The target is a cupin domain-containing protein from an unclassified Streptomyces: MLSAEATAGLQAELLATGKIRNGLSITATGPTEITYRRVSLQPSGFTGWHYHPGPVAVVVKSGVLTRMFCDGSSEVSGPGESIIEPAGPEHVHAGCNRGDVPVVLYMVYFIPHGAEHAVATEVPPIWQPSGIPAPTGLETAA

The starting design is a 70-residue minibinder: DKEMFEKFFQEMFDIVKKAPEMSEEELEKAEKDLFKRFKKELKKRGFSKEEQFPIINYFKSKMLLALLKQ

Modelled complex:
């Protein structure tokens, strides 16, 4: 039997639902691109350190996402949880999967027209491991 | 362990230099193979999983930045 939606000639797929515990405000001034992305982050997967030029809403569909911040803190988000990532270079962060199953994220980007979705940055000093020499290969190849 | 880190940086940057001639699939495979060997070497030298985590992510960050400079 078809659902009520299908009988009206409507086909709909629920991708993800998540809750935000502390109210939501998203502001975009000027021309803005809205992008939907499904991201799969395998075990040990790592996004790299970055910031977004505009706000990003994230729903954790499955798995457990660990996010790390410039101040050395981290947050863990599981299925059904949602995150708002604020815009700007002061909000450098990285995501990783410290679990043993894939992390699946549904993301909505509100990015100024023509800007990148993510701007890669160097590793924040507090997250740099000690005892690792500078990458001489890159420095000499330049 | 310094020599080991320098070796893996060199291997990493060798891949970065070849990346413009590689398909996405070839680059993904080369990256996976590199970090699989790196994790194995770290384990062999007695690094715990907790110690490996920041080291691996640091190398991945450096590789990403190098690829973006292409």
């Amino acid at each position: 039997m078809l659902s009520a939606e299908a009988t009206a000639g409507l086909q709909a797929e629920l991708l993800a639902t998540g809750k935000i515990r502390n109210g939501l405000s998203i502001t975009a001034t000027g021309p803005t691109e809205i992008t939907y992305r499904r991201v799969s982050l395998q075990p040990s997967g790592f996004t790299g350190w970055h910031y977004h030029p505009g706000p990003v809403a994230v729903v954790v569909k499955s798995g457990v996402l660990t996010r790390m911040f410039c101040d050395g803190s981290s947050e863990v988000s599981g299925p059904g949880e949602s995150i708002i990532e604020p815009a700007g270079p002061e909000h450098v962060h990285a995501g990783c999967n410290r679990g043993d199953v894939p992390v699946v994220l549904y993301m909505v980007y509100f990015i100024p027209h023509g800007a990148e979705h993510a701007v890669a940055t160097e590793v924040p000093p507090i997250w740099q491991p000690s005892g690792i020499p500078a990458p001489t290969g890159l420095e000499t190849a330049a | 362990d310094k020599e080991m880190f320098e070796k893996f940086f060199q291997e990493m940057f060798d891949i970065v230099k070849k990346a413009p001639e590689m398909s996405e699939e070839e680059l993904e495979k080369a990256e996976k193979d590199l970090f699989k060997r790196f994790k194995k070497e770290l384990k062999k030298r007695g690094f715990s999983k907790e110690e490996q985590f920041p080291i691996i992510n640091y190398f991945k960050s450096k590789m990403l930045l190098a690829l973006l400079k292409q």

The site consists mostly of loops. The binder's first helix lies along a proline-rich stretch of the target, from Ile132 to Leu138. Its third helix shares target Ile132 and also covers target Phe46, the Ala120 to Val123 segment, and the strand residues Met68 and Cys96. All structures and effects described here come from computation, not from experiment. Each round makes substitutions in the parent sequence, meaning the best binder so far.

The first round puts leucine in place of Ile55, histidine in place of Lys60 and glycine in place of Ala66. Predicted affinity is lower. Leucine keeps the same partners, but histidine loses lysine's hydrogen bond to the backbone of target Ser44. Position 66 has no stable partner, though glycine may loosen its helix.

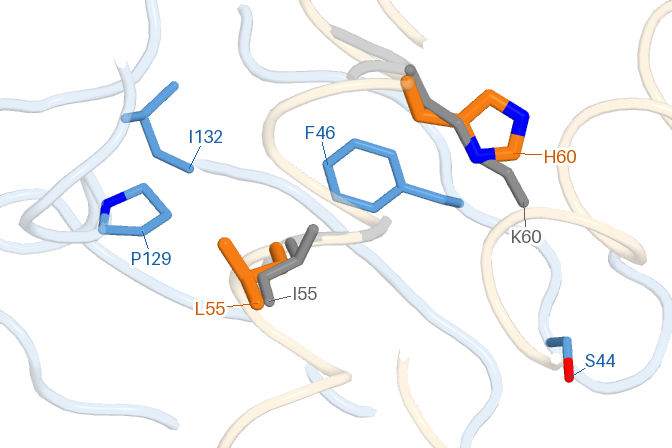
Leucine in place of Ile55 and histidine in place of Lys60, with old side chains gray, new ones orange, and target Ser44, Phe46, Pro129 and Ile132 blue. In every panel, a dashed line is a polar contact in that particular model; the text goes by what most predictions agree on, which may be fewer bonds.

Next come arginine in place of Lys2, tyrosine in place of Phe13 and asparagine in place of Ser61. Together they are predicted to boost binding greatly. Where serine only grazes the surface, asparagine rests against target Phe46, Trp49 and Val123 and hydrogen-bonds to the backbone of target Trp49 and Thr121. Its amide appears to reach far enough to bridge two loops. Tyrosine adds contact with target Glu139, and arginine stays on target Pro133. Their shares of the gain cannot be separated, and all three enter the parent sequence.

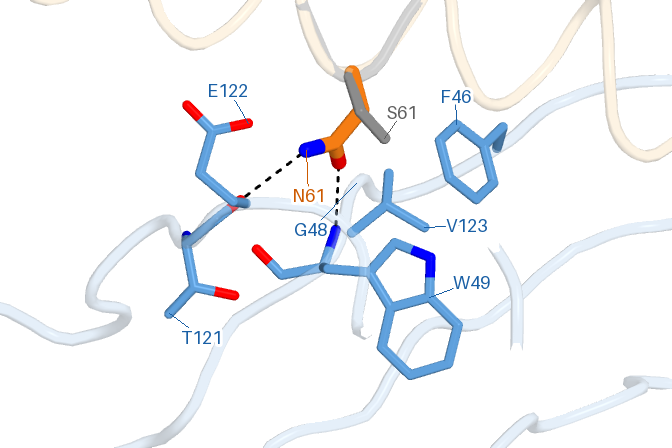
Asparagine in place of Ser61, near target Phe46, Trp49, Thr121 and Val123.

With leucine in place of Glu6 and lysine in place of both Gln10 and Glu21, predicted affinity is essentially unchanged. Leucine still meets target Pro133, Lys10 reaches target Leu138, and position 21 stays off the interface. The added contact may be offset by the loss of a salt bridge between binder Lys62 and target Glu139. The parent sequence stands.

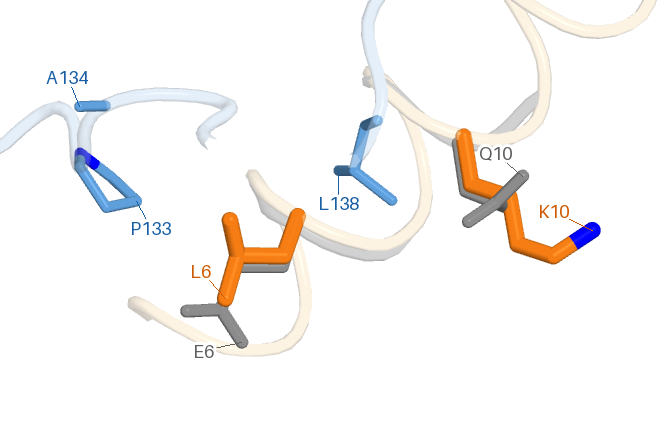
Leucine in place of Glu6 and lysine in place of Gln10, near target Pro133 and Leu138.

Arginine in place of both Lys17 and Lys36 comes out about level in the prediction and is not kept. Arg17 hydrogen-bonds to the backbone of target Leu138 and touches target Ala142, while Arg36 finds no lasting partner. Binder Lys62 again loses its bridge to target Glu139, so one polar contact may simply replace another.

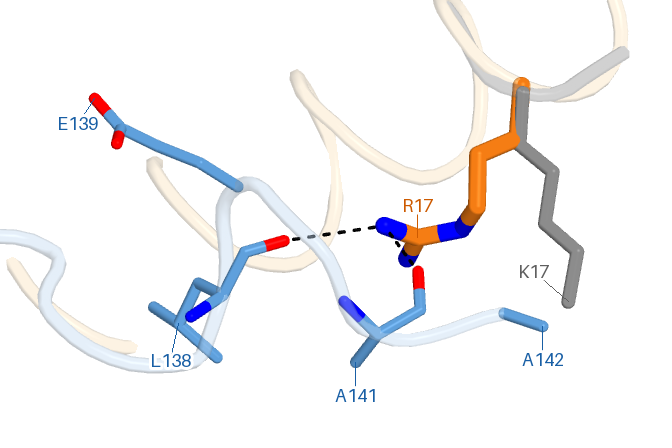
Arginine in place of Lys17, near target Leu138, Glu139 and Ala142.

Tyrosine in place of Phe9, with serine in place of Asn61, is computed to be strongly unfavorable. Serine gives up both of asparagine's backbone hydrogen bonds. Tyrosine gains one to the backbone of target Pro133, but binder Glu6 and Tyr13 lose contact with target Pro133 and Pro135, respectively. Either substitution could contribute to the drop.

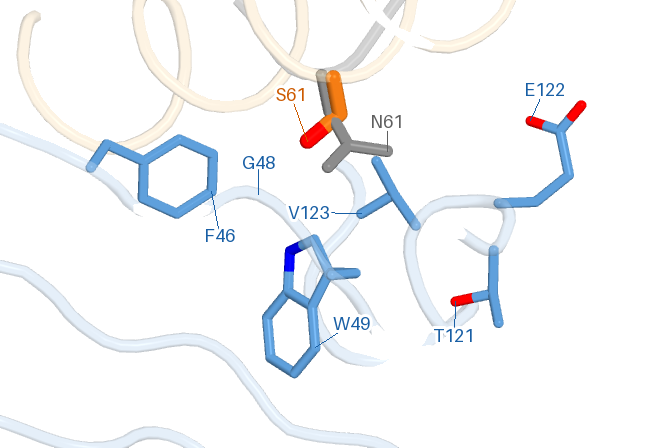
Serine in place of Asn61, near target Phe46, Trp49 and Thr121.

The following round has phenylalanine in place of Glu50, leucine in place of Pro54 and tyrosine in place of Leu65. It comes out behind in the prediction. Leu54 gains contact with target Trp127, and Tyr65 keeps the same neighbors. Phenylalanine, however, forfeits the salt bridge to target Arg98, and binder Ile55 leaves target Ile132. These losses plausibly outweigh the new contact.

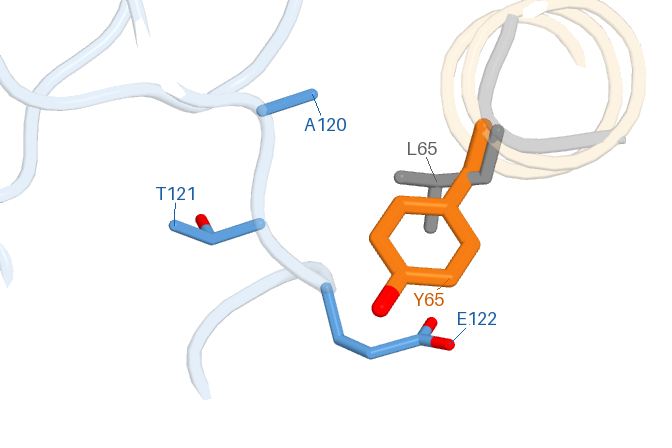
Tyrosine in place of Leu65, near target Ala120, Thr121 and Glu122.

Valine in place of both Ile55 and Asn61 is predicted to diminish binding sharply. Position 55 keeps its partners. Val61 still touches target Phe46 and Val123, but its hydrocarbon side chain cannot form hydrogen bonds, which suggests that filling this space is not enough. The binder's polar links to target Arg98 and Ser44 also disappear.

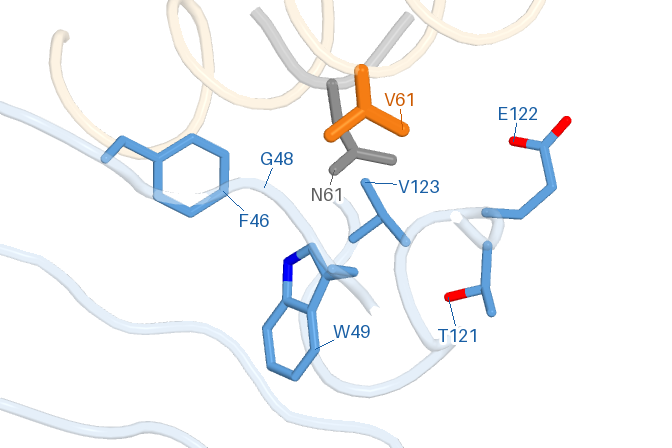
Valine in place of Asn61, near target Phe46, Trp49, Glu122 and Val123.

The first helix then receives methionine in place of Phe5, leucine in place of Val16 and valine in place of Lys17. Predicted affinity is much lower. Methionine still meets target Ile132 and Pro133, though a flexible chain may cover them less well than a flat ring. Position 16 loses target Ala142, and binder Tyr13 loses target Pro135 and Glu139, hinting that the helix sits differently.

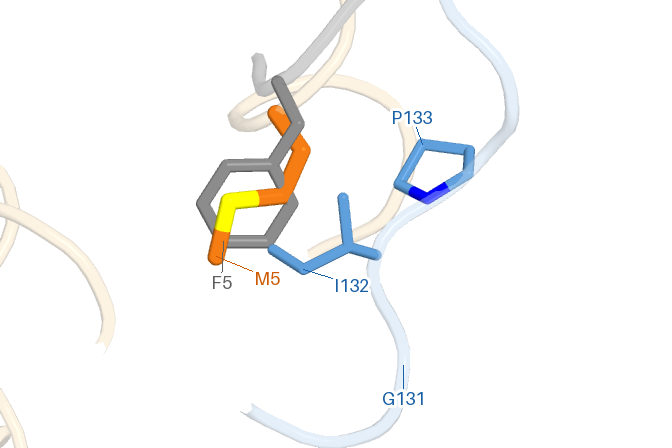
Methionine in place of Phe5, near target Gly131, Ile132 and Pro133.

Phenylalanine in place of Asn57 and glutamine in place of Leu65 come out far behind in the prediction. Phe57 adds target Cys96 to its contacts, while Gln65 hydrogen-bonds to the backbone of target Thr121 but loses target Ala120. Removing leucine's nonpolar surface may be costly, yet the contacts do not readily explain so large a fall.

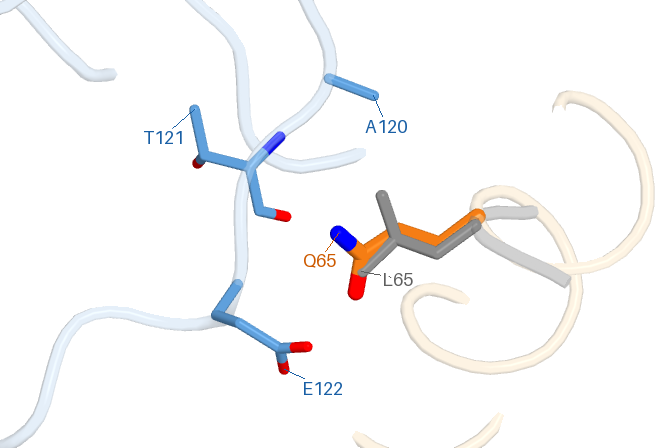
Glutamine in place of Leu65, near target Ala120, Thr121 and Glu122.

Another round combines leucine in place of Gln10, isoleucine in place of Tyr13 and methionine in place of Phe59. The set is computed to be unfavorable. Tyrosine spans target Pro135, Leu138 and Glu139, whereas the shorter isoleucine only brushes target Thr136 and Gly137, a likely source of the loss. Methionine remains on target Ile132, and Leu10 has no consistent partner.

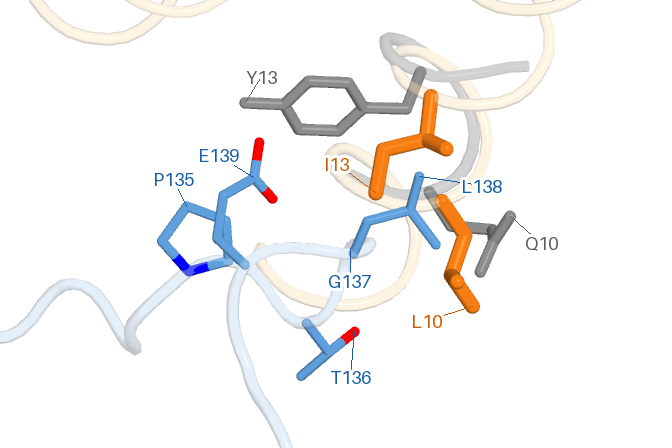
Isoleucine in place of Tyr13 and leucine in place of Gln10, along target Pro135 to Glu139.

With glutamine in place of Asn57, arginine in place of Asn61 and phenylalanine in place of Gln70, predicted affinity is far lower. The binder cannot be placed reliably on the target, so its new contacts are unknown. Arginine may be too long for the space that asparagine occupies between target Trp49 and Thr121.

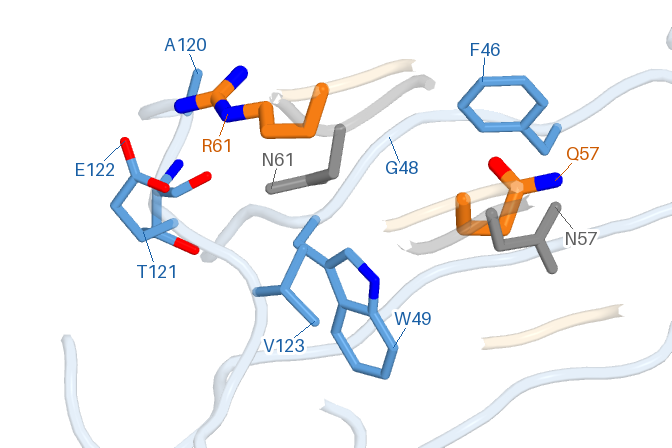
Arginine in place of Asn61 and glutamine in place of Asn57, shown with target Phe46, Trp49 and Thr121.

Methionine in place of Phe9, paired with tyrosine in place of Glu50, is predicted to diminish binding substantially. Methionine holds target Pro135 but loses target Ile132, and the uncharged tyrosine cannot replace the salt bridge to target Arg98. Binder Phe53, Ile55 and Lys60 also shed interactions, so the damage seems to involve both contacting helices.

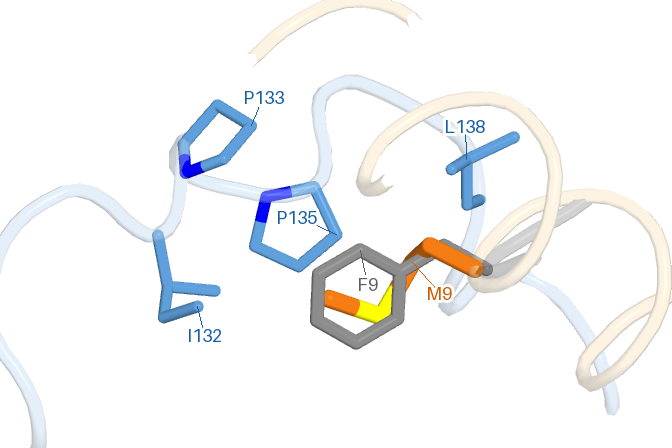
Methionine in place of Phe9, near target Ile132 and Pro135.

Next, tyrosine in place of Phe9 is joined by glutamate in place of Lys60. The pair falls far behind in the prediction. Tyrosine again bonds to the backbone of target Pro133, this time leaving target Ile132. As before, binder Glu6 and Tyr13 lose their proline contacts, so accommodating the hydroxyl may displace the helix. Glutamate, a poor hydrogen-bond donor, loses lysine's link to target Ser44.

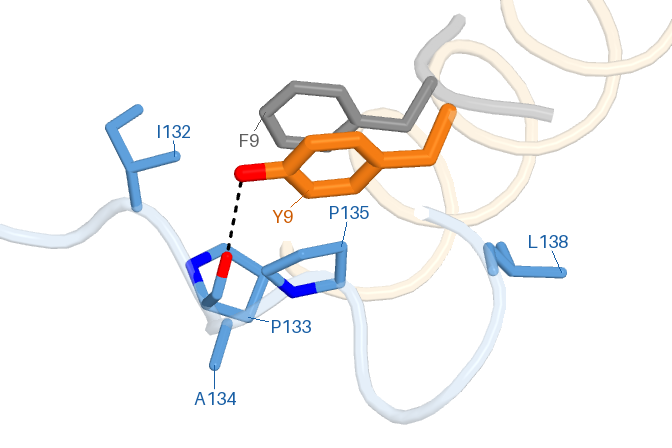
Tyrosine in place of Phe9, near target Ile132, Pro133, Pro135 and Leu138.

Leucine in place of Pro54 and isoleucine in place of Leu64 are computed to be favorable, and both join the parent sequence. Leucine settles against target Trp127, which proline hardly reaches, and it generally suits a helix better. Position 64 skims target Thr47 and Gly48 before and after. Leu54 also appeared earlier beside Phe50 and Tyr65, which may have masked a benefit, but no variant tests it alone.

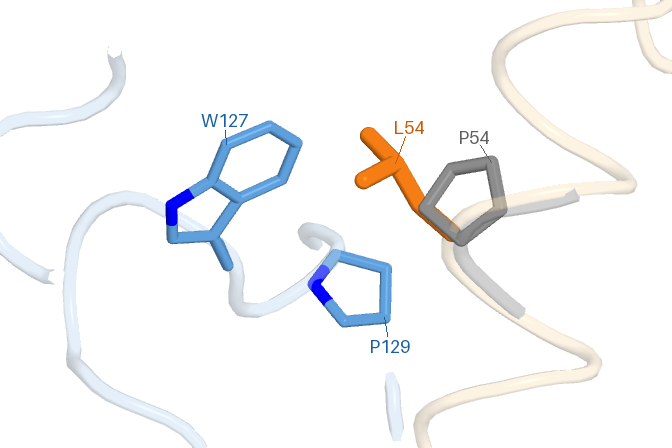
Leucine in place of Pro54, near target Trp127 and Pro129.

Leucine in place of Glu6, tyrosine in place of Phe8 and leucine in place of Gln70 leave predicted affinity about the same and are not carried forward. Position 6 again meets target Pro133 with either side chain, and the other two new residues make no lasting contact. Binder Phe59 loses touch with target Ile132 at no evident net cost.

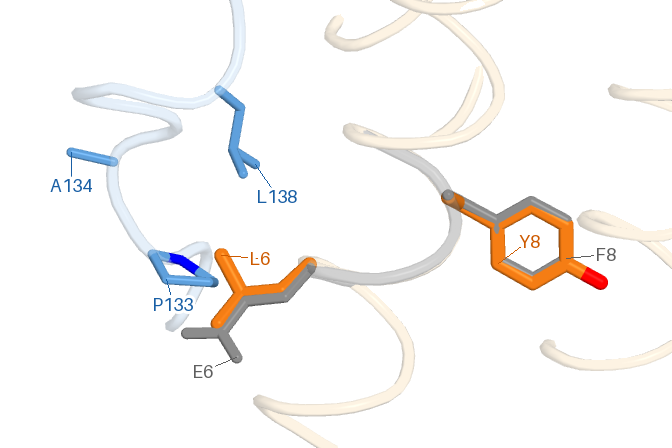
Leucine in place of Glu6 and tyrosine in place of Phe8, shown with target Pro133, Ala134 and Leu138.

Isoleucine in place of Lys60, with valine in place of Asn61, is computed to be highly unfavorable. No dependable binding arrangement emerges. Neither side chain can supply the parent's hydrogen bonds to the backbone of target Ser44, Trp49 and Thr121, which is a plausible reason.

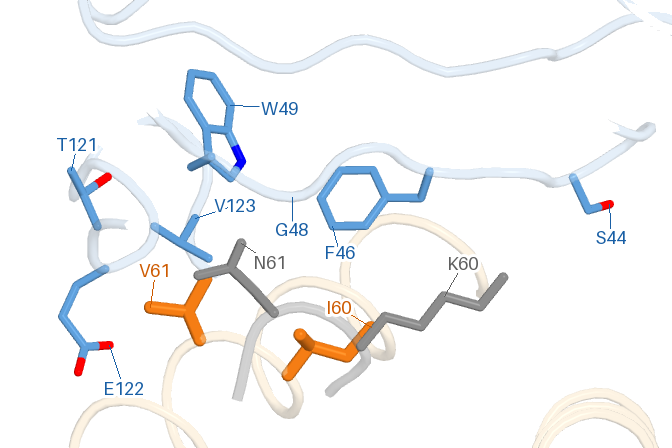
Valine in place of Asn61 and isoleucine in place of Lys60, overlaid on the parent's pose near target Ser44, Phe46, Trp49 and Thr121.

The best design overall carries Arg2, Tyr13, Leu54, Asn61 and Ile64, and its predicted affinity is far higher than that of the start. Its sequence is: DREMFEKFFQEMYDIVKKAPEMSEEELEKAEKDLFKRFKKELKKRGFSKEEQFLIINYFKNKMILALLKQ

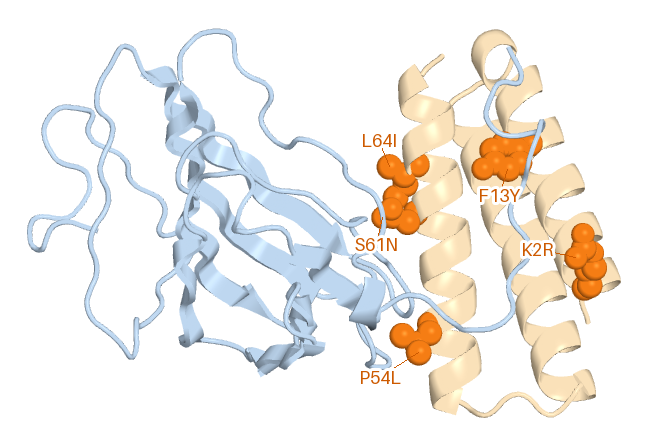
The final complex, with the target pale blue, the binder pale orange and side chains that differ from the start as orange spheres.

The predictions favor a binder that joins backbone hydrogen bonding with nonpolar cover of the target's loops, although each position's role is inferred from grouped substitutions. On the third helix, they favor a compact amide at 61 to bridge target Trp49 and Thr121, lysine at 60 for target Ser44, and an acid at 50 opposite target Arg98. Around these, leucine at 54 meets target Trp127, leucine at 65 covers target Ala120 to Glu122, and the binder's Phe53 and Tyr58, never varied, provide broad aromatic contact.

On the first helix, they favor rings along the target's proline-rich stretch: phenylalanine at 5 and 9, and tyrosine at 13. Position 6 appears tolerant. The changes to avoid, by these predictions, are serine, valine or arginine at 61, loss of the polar links at 50 and 60, glutamine or tyrosine at 65, a hydroxyl on the ring at 9, and removal of the first helix's contacting rings.